Client: The target is Corynebacterium 4-diphosphocytidyl-2-C-methyl-D-erythritol kinase: MKRKLVRARAHGKVNVFLGVGQARPDGFHELSTVFQAVSLHDDLAVEAVPARRIESGPHVRGVRVTGLDAQKVPTDSSNLAVRAAEAVVARYRRRHGLSWAPALFLHLHKGIPTAGGMAGGSADAAAALRATVALFSPEYPPLAEEELYEIAAELGSDVPFTLMGATAWGRGRGEELTPVLSRGNYYWVFALSPQGLSTPEVFKKLDELRYARPEEQPHLDVGAVSKALVSGDPLAVAVHMHNDLEPAALHLMPRLRVAHRAAVELGALRCVVSGSGPTLAFLCRDEAAAEAVAEGLLDHNLAHRAVVAHGPVPGARVVEN

The starting minibinder is: MSEEEEKKFEKFKEHFEILKRLLEKARKTGDFTKEEKEILEESYKKFEKRFKRREKKFKKKKK

Predicted complex (target, then binder):
Amino acid sequence: MKRKLVRARAHGKVNVFLGVGQARPDGFHELSTVFQAVSLHDDLAVEAVPARRIESGPHVRGVRVTGLDAQKVPTDSSNLAVRAAEAVVARYRRRHGLSWAPALFLHLHKGIPTAGGMAGGSADAAAALRATVALFSPEYPPLAEEELYEIAAELGSDVPFTLMGATAWGRGRGEELTPVLSRGNYYWVFALSPQGLSTPEVFKKLDELRYARPEEQPHLDVGAVSKALVSGDPLAVAVHMHNDLEPAALHLMPRLRVAHRAAVELGALRCVVSGSGPTLAFLCRDEAAAEAVAEGLLDHNLAHRAVVAHGPVPGARVVEN
Amino acid sequence: MSEEEEKKFEKFKEHFEILKRLLEKARKTGDFTKEEKEILEESYKKFEKRFKRREKKFKKKKK
């Protein structure tokens, strides 16, 4: 292995549309979602130390985390970037009969908020997949893209999209991706809460609300929002944005509804809960409008943190140092 | 006082007026829950204090 250091970047996501099917007997809900990768990103450096030969056990021997919410990010084997790096090394060792591989050291610089709905941990995994494959180049051929997506899906349902980037329709648990044609740039505000929401509790609340109103059907058809994305018109996209989890999230955290109302008065085109929440995503006409909404929500004390982003952007990729 | 500082104050004032109108709407209509109204009241009270402090400083600088 001649490469000793590789850097990669991966981006957070927003659900422009999130349809959630009825609860299945196994407790899962079929998803129909349109993802967009947004400009908020994490950077990963993976360093190989060939003098430290690892024959058995973990290859990742250290993880350093800096940046946004760094203290909240685990540095052990539960970190998805660690698991991603280990999975890639295991594939190369098996395929090429390698009796050892170098110790690896990871440095994550976080720019994606760790609070729910933006897939920061999944983005880190996607960056680690790309970076670790690149460490084996040119001595070994890259893993096929299909194989890389298989690893991504095993790591987490959002990892495949953070690997792909741009705009995609996701089915299953969100891992079954179909690219979506999209035109233009979209400007977002993400409003963060200091309190979290438990994803299992949000899904449970959704099921309770649906039981009480059985005539209401899941919104699974992405046709209208997909057509709006082709148009490149943020007003058309705003009309067709949707999140089936939103009533449940708003029930569990009513403060989110106040921020929703305030952002509209501040000039947002549309607000949706991001994923299961509690992060809110606001679509805005342009960057200036997004900046105004973010500043206003902070002035109103209706967001703990408010950040401006844009999309679509590319998926996880190796970057120059 | 620079033109930039004046623009920042006017934007801050606009945000205050938006919140004030939102709270007035909440008080007049049945569209807001009791909890939503309480959150808006708290937000308005905190913002009003900050606004009055900045308004006072802004007026001093214009003299």
């Amino acid at each position: 292995m001649k490469r000793k250091l590789v850097r990669a970047r991966a981006h957070g996501k927003v659900n422009v549309f999130l349809g959630v099917g009825q609860a299945r007997p196994d407790g899962f809900h079929e998803l129909s979602t349109v993802f967009q990768a947004v400009s908020l990103h994490d950077d990963l450096a993976v360093e190989a130390v060939p003098a430290r030969r690892i024959e058995s056990g973990p290859h990742v021997r250290g993880v350093r985390v800096t940046g946004l919410d760094a203290q909240k990010v685990p540095t052990d084997s539960s970190n998805l970037a660690v698991r991603a790096a280990e999975a890639v090394v295991a594939r190369y060792r098996r395929r090429h009969g390698l009796s050892w591989a170098p110790a690896l050291f990871l440095h994550l610089h976080k720019g994606i908020p760790t609070a729910g709905g933006m897939a920061g941990g999944s983005a880190d995994a996607a960056a680690a997949l790309r970076a670790t494959v690149a460490l084996f180049s040119p001595e070994y051929p890259p893993l096929a893209e299909e194989e890389l997506y298989e690893i991504a899906a095993e790591l987490g349902s959002d990892v495949p999209f953070t690997l792909m980037g741009a705009t995609a329709w996701g089915r299953g648990r969100g891992e079954e991706l179909t690219p979506v044609l999209s035109r233009g740039n979209y400007y977002w505000v993400f409003a963060l809460s200091p309190q979290g929401l438990s994803t299992p509790e949000v899904f449970k609340k959704l099921d309770e609300l649906r039981y009480a109103r059985p005539e209401e059907q899941p919104h699974l058809d992405v046709g209208a929002v997909s057509k709006a994305l082709v148009s490149g018109d943020p007003l058309a996209v705003a009309v067709h944005m949707h999140n089936d989890l939103e009533p449940a999230a708003l029930h569990l955290m009513p403060r989110l509804r106040v921020a929703h109302r305030a952002a509209v008065e501040l000039g947002a085109l549309r607000c949706v809960v991001s994923g299961s929440g509690p992060t809110l995503a606001f679509l805005c006409r342009d960057e200036a409008a997004a900046e105004a909404v973010a500043e206003g929500l902070l002035d109103h004390n209706l967001a703990h943190r408010a950040v401006v982003a844009h999309g679509p952007v590319p998926g996880a990729r190796v970057v120059e140092n | 006082m620079s033109e930039e500082e004046e623009k920042k104050f006017e934007k801050f004032k606009e945000h205050f007026e938006i919140l004030k109108r939102l709270l007035e709407k909440a008080r007049k209509t049945g569209d807001f829950t009791k909890e939503e109204k309480e959150i808006l009241e708290e937000s308005y009270k905190k913002f009003e204090k900050r606004f009055k402090r900045r308004e006072k400083k802004f007026k001093k600088k214009k003299k």

Consultant: Every structure and binding outcome here is a computed prediction, not a measurement.

Client: Can you tell me whether the binder mutations Leu19His and Leu22Gln damage the interface?

Consultant: Yes, predicted binding suffers greatly. In the binder's first helix, Leu19 rests against target His300 and Leu22 against target Ala262. The candidate has no reliable placement, probably because polar side chains suit at least one of these spots poorly.

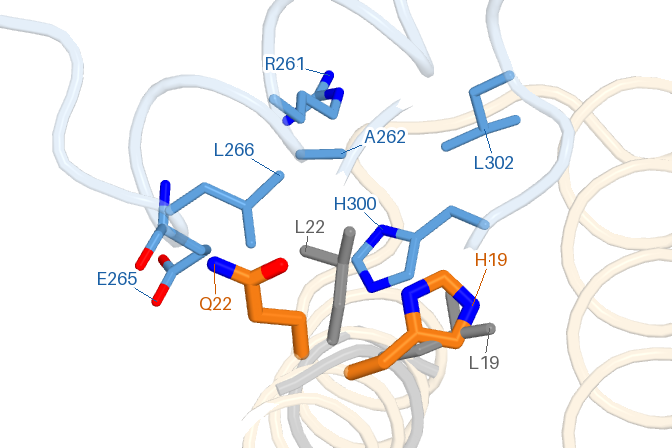
Leu19His and Leu22Gln overlaid on the parent's pose near target Ala262 and His300, with old side chains gray, new ones orange and target residues blue. Only one of the repeated predictions is pictured each time, with dashes for its possible hydrogen bonds; only those that persist from model to model count as bonds in the text.

Client: Do Phe32Tyr, Glu35Trp and Glu36Trp cost us anything?

Consultant: Yes, much predicted binding is lost. The parent's loop residue Phe32 lies against target Arg261. In its second helix, Glu35 meets target Pro254, while Glu36 touches target Val258 and forms a salt bridge with Arg257. The candidate sits differently, its tryptophans against target Leu250, His260 and Arg270. Added bulk and lost charge may both contribute.

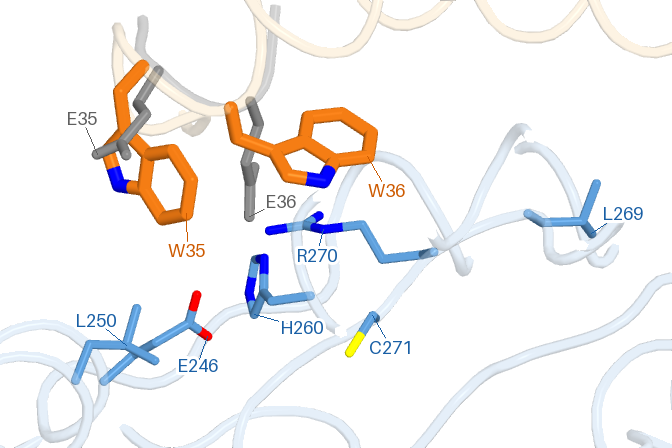
Glu35Trp and Glu36Trp near target Leu250, His260 and Arg270, with the parent overlaid on the new pose.

Client: Tell me if His15Asp with Phe32Tyr compromises binding.

Consultant: Yes, severely in the prediction, and no convincing pose emerges. First-helix His15 touches target Glu295 and Gly296, and hydrogen-bonds to Asp299 and the His300 backbone. Aspartate is plausibly repelled by that acidic patch, though its effect isn't isolated.

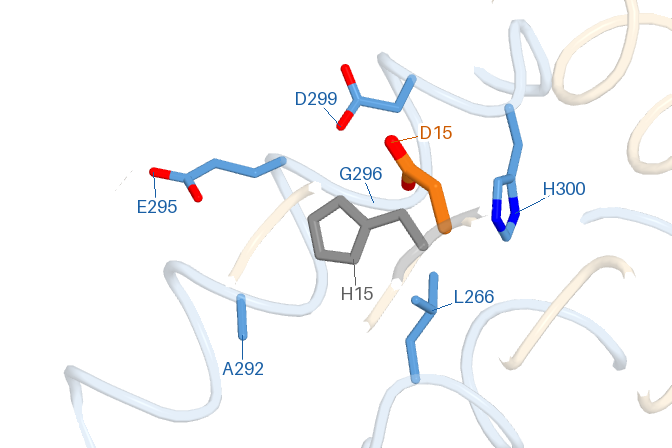
His15Asp overlaid on the parent's pose near target Glu295, Asp299 and His300.

Client: Would Leu19Phe with Asp31Ser damage the interface?

Consultant: Yes, modelled binding suffers badly, leaving the placement uncertain. Phenylalanine may crowd target His300 where leucine fits. The binder's Asp31 has a backbone hydrogen bond with target Arg261, and serine might unsettle that loop.

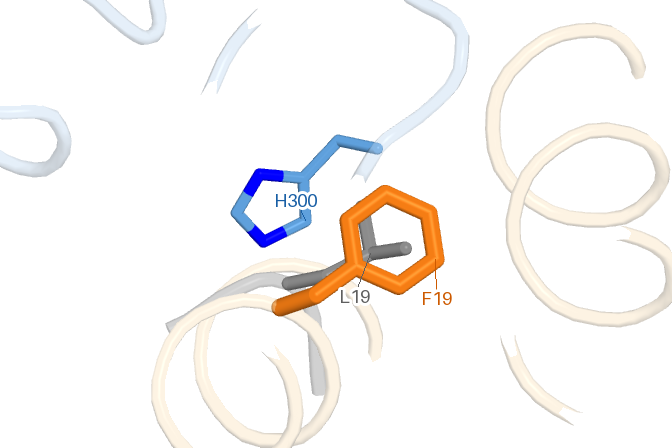
Leu19Phe beside target His300.

Client: Do Glu38Lys and Phe47Met cost us any binding?

Consultant: No, predicted binding improves, and this candidate becomes the parent. Both lie in the second helix. Position 38 has no consistent target contact before or after, while Met47 covers target Asp299 and His300 as phenylalanine does. Binder Asp31's backbone hydrogen bond moves from target Arg261 to Arg257. Flexible methionine may fit better, but the contacts don't reveal which mutation helps.

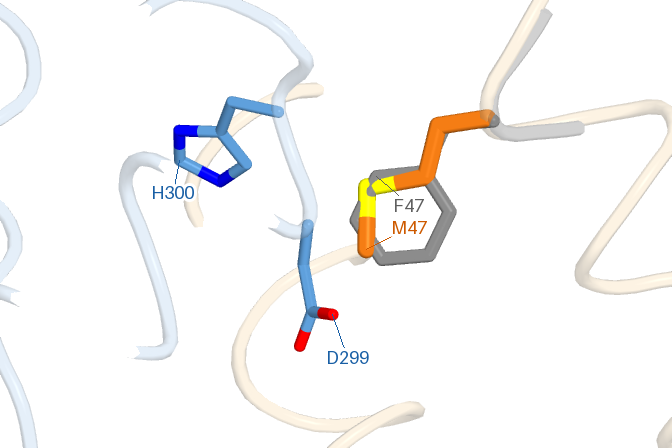
Phe47Met beside target Asp299 and His300.

Client: Tell me if Ile18Met, Ile39Val and Ser43Glu compromise binding.

Consultant: Yes, expected binding falls sharply, with no dependable pose. The parent's first-helix Ile18 contacts target Glu265 and Leu266. On the second helix, Ile39 meets target Arg255 and Val258, and Ser43 hydrogen-bonds to the target's His300 backbone beside Leu302. Glutamate may be too large there, and either isoleucine replacement could disturb packing.

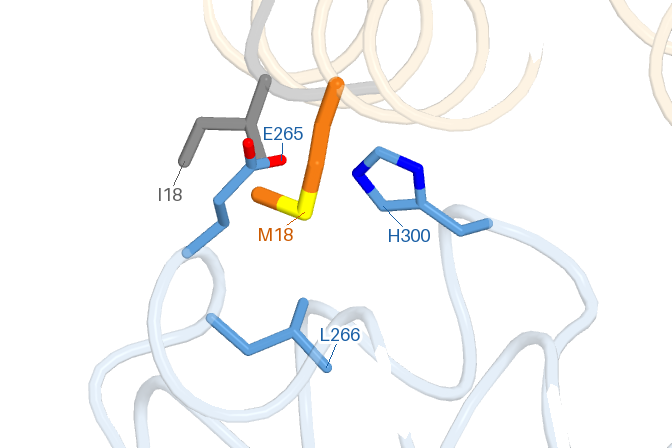
Ile18Met near target Glu265, Leu266 and His300.

Client: Can you say whether Phe32Tyr with Glu36Tyr damages the interface?

Consultant: Yes, predicted binding suffers. The binder relocates, with Tyr32 by target His219, His240 and His242, and Tyr36 by target Val239, Leu269 and Arg270. Both candidates with an aromatic residue at 36 move, suggesting that glutamate's salt bridge to target Arg257 helps set the pose.

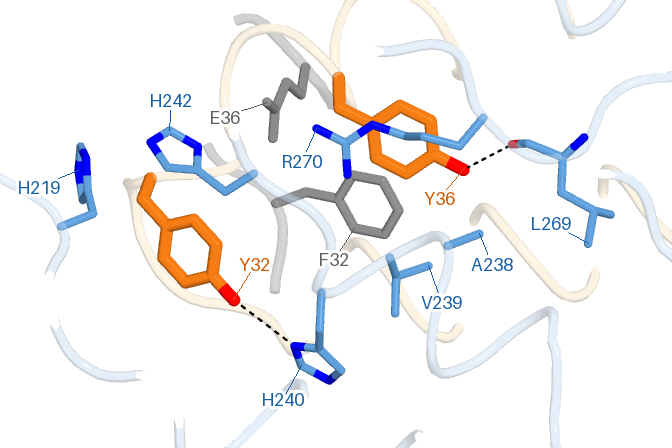
Phe32Tyr and Glu36Tyr near target His219, Val239, His240 and Arg270, with the parent overlaid on the new pose.

Client: Do Lys8Arg and Ser43Ala cost us anything?

Consultant: No, modelled binding holds about level, and the parent stays. Unlike lysine, first-helix Arg8 forms salt bridges with target Glu295 and Asp299. Ala43 loses the hydrogen bond and only grazes target His300 and Leu302. A gain may offset a loss, or both may matter little.

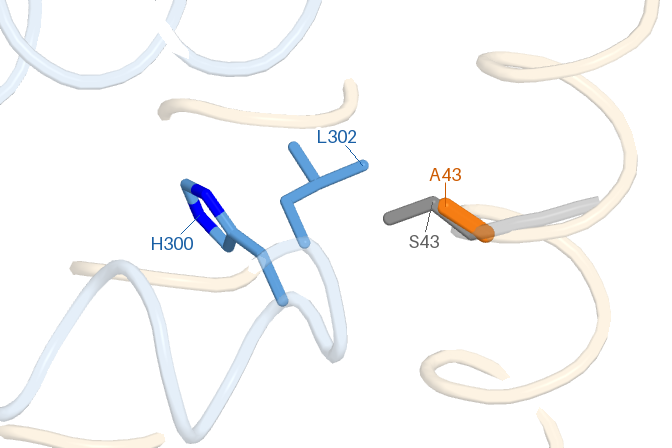
Ser43Ala beside target His300 and Leu302.

Client: Tell me if Lys11Arg with Arg53Lys compromises binding.

Consultant: No, predicted binding is essentially unchanged, so neither is kept. First-helix Arg11 retains lysine's salt bridge to target Glu295 and adds packing against it. Second-helix position 53 makes no lasting target contact either way. Both mutations conserve charge, which may explain the tolerance.

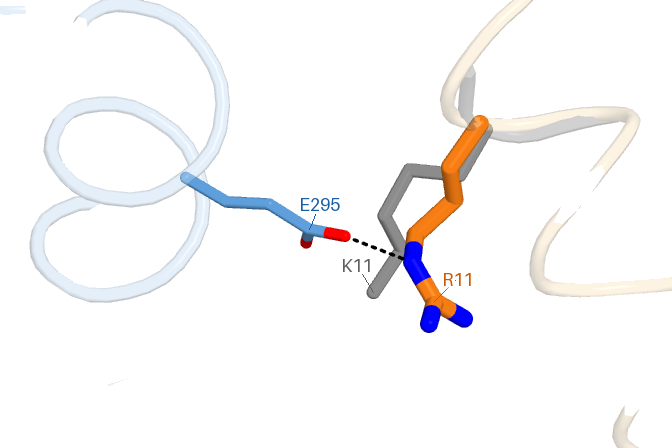
Lys11Arg beside target Glu295.

Client: Would Phe32Trp, Glu35Phe and Ile39Asp damage the interface?

Consultant: Yes, expected binding suffers heavily, and no clear placement remains. Aspartate puts a charge where the binder's Ile39 nestles against target Arg255 and Val258, probably a costly exchange. Larger rings near target Arg261 and Pro254 could also interfere.

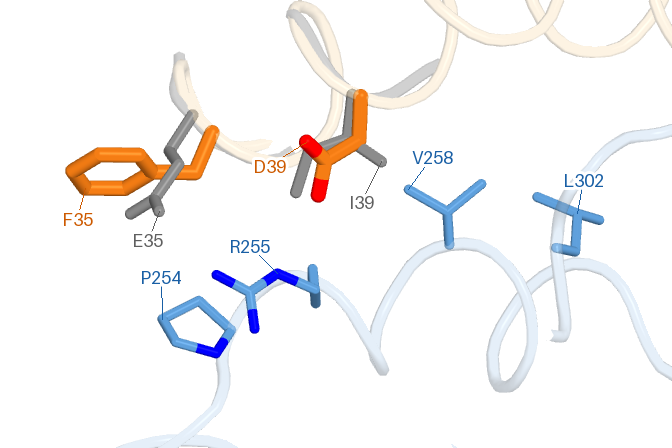
Ile39Asp and Glu35Phe near target Pro254, Arg255, Val258 and Leu302.

Client: Is there a cost to Phe12Tyr with Phe32Tyr?

Consultant: No, computed binding stays about the same, and the parent is retained. First-helix Tyr12 keeps the ring contact with target Asp299, as Tyr32 does with target Arg261. Binder Asp31 regains its backbone hydrogen bond with target Arg261, while binder Arg50 loses its salt bridge to target Asp299. This suggests that the earlier setbacks involving Phe32Tyr owe more to the accompanying mutations.

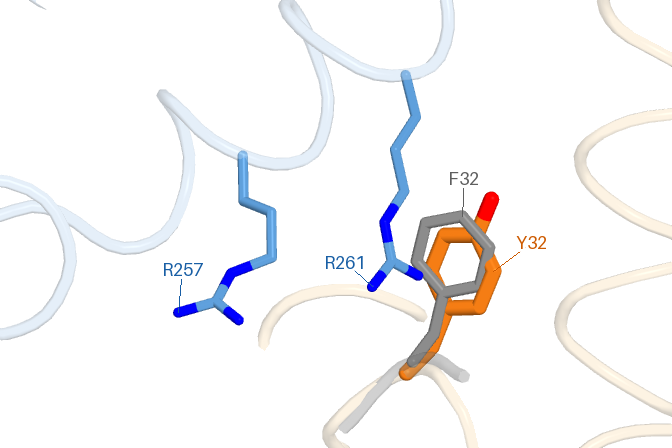
Phe32Tyr beside target Arg257 and Arg261.

Client: Tell me if Lys46Ala with Met47Phe compromises binding.

Consultant: Yes, predicted binding drops steeply, without a trustworthy pose. The parent's second-helix Lys46 only brushes target Asn301, and Phe47 sits against target Asp299 and His300 in the starting design. These contacts don't explain so large a loss.

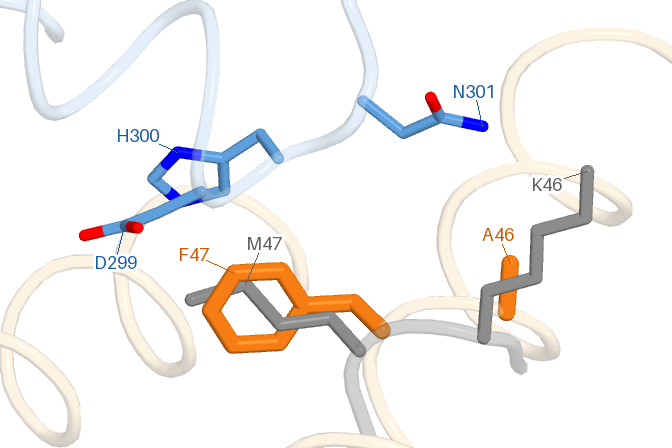
Lys46Ala and Met47Phe near target Asp299, His300 and Asn301.

Client: Can you tell me whether Lys8Arg, Lys11Arg and Arg50Glu damage the interface?

Consultant: No, they are predicted to benefit binding, and this candidate becomes the parent. Arg8 adds salt bridges to target Glu295 and Asp299, and Arg11 maintains the one to Glu295. Second-helix Glu50 gives up arginine's salt bridge and hydrogen bond with target Asp299, while binder Lys46 settles against target Asn301. Neither new arginine brings a gain in its earlier pairing, so perhaps Arg8 helps more once Arg50 stops competing for Asp299. No mutation is isolated, though.

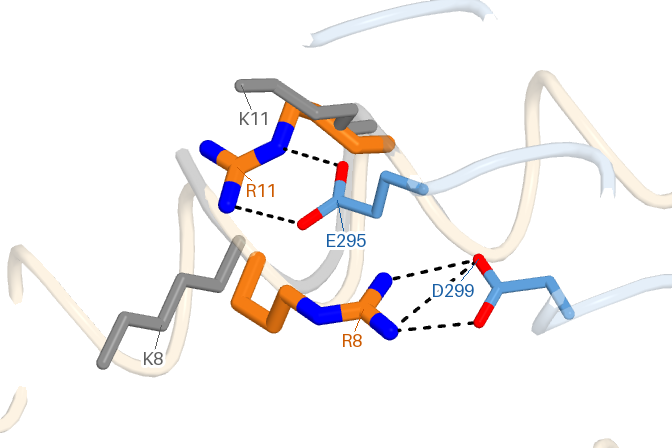
Lys8Arg and Lys11Arg beside target Glu295 and Asp299.

Client: Do Arg11Lys, Phe32His and Lys46Arg cost us anything?

Consultant: Yes, modelled binding weakens. Lys11 scarcely reaches target Glu295, losing the salt bridge. His32 still lies against target Arg261 and adds a hydrogen bond, and Arg46 keeps the contact with target Asn301. The lost bridge or the more polar ring may be responsible.

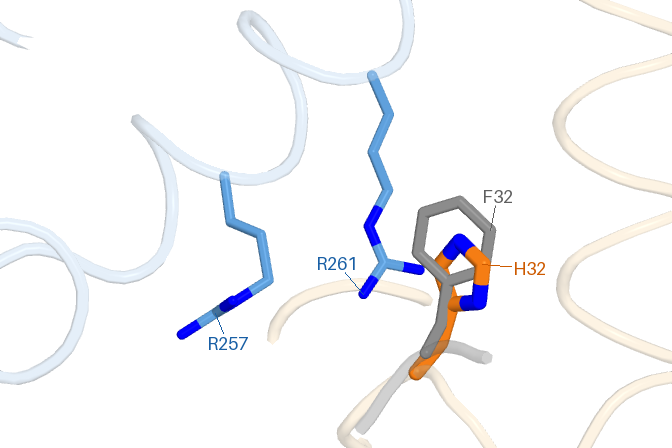
Phe32His beside target Arg257 and Arg261.

Client: Which design comes out best?

Consultant: The one carrying Lys8Arg, Lys11Arg, Glu38Lys, Phe47Met and Arg50Glu, with a confidently modelled interface and far better predicted binding than the start: MSEEEEKRFERFKEHFEILKRLLEKARKTGDFTKEEKKILEESYKKMEKEFKRREKKFKKKKK

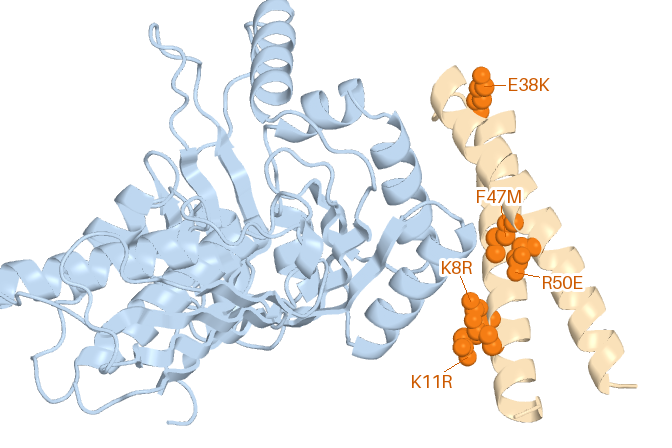
The final complex, with the target pale blue, the binder pale orange and side chains that differ from the start as orange spheres.

Client: What does this target want from a binder?

Consultant: The predictions favor arginines at binder positions 8 and 11 and histidine at 15, facing target Glu295 and Asp299. They favor a nonpolar core of Ile18, Leu19, Leu22, Ile39 and Leu40 over target Val258, Ala262, Leu266 and His300. Around it, binder Lys25, Asp31 and Glu36 pair with target Glu265, Arg261 and Arg257, respectively.

Binder positions 12 and 32 accept phenylalanine or tyrosine, 43 seems best kept small, and Lys46 with Met47 is worth preserving. Since the mutations come in groups, the cautions are inferences: avoid acids at 15, 39 and 43, polar replacements for the leucines at 19 and 22, and aromatic rings at 19, 35 and 36.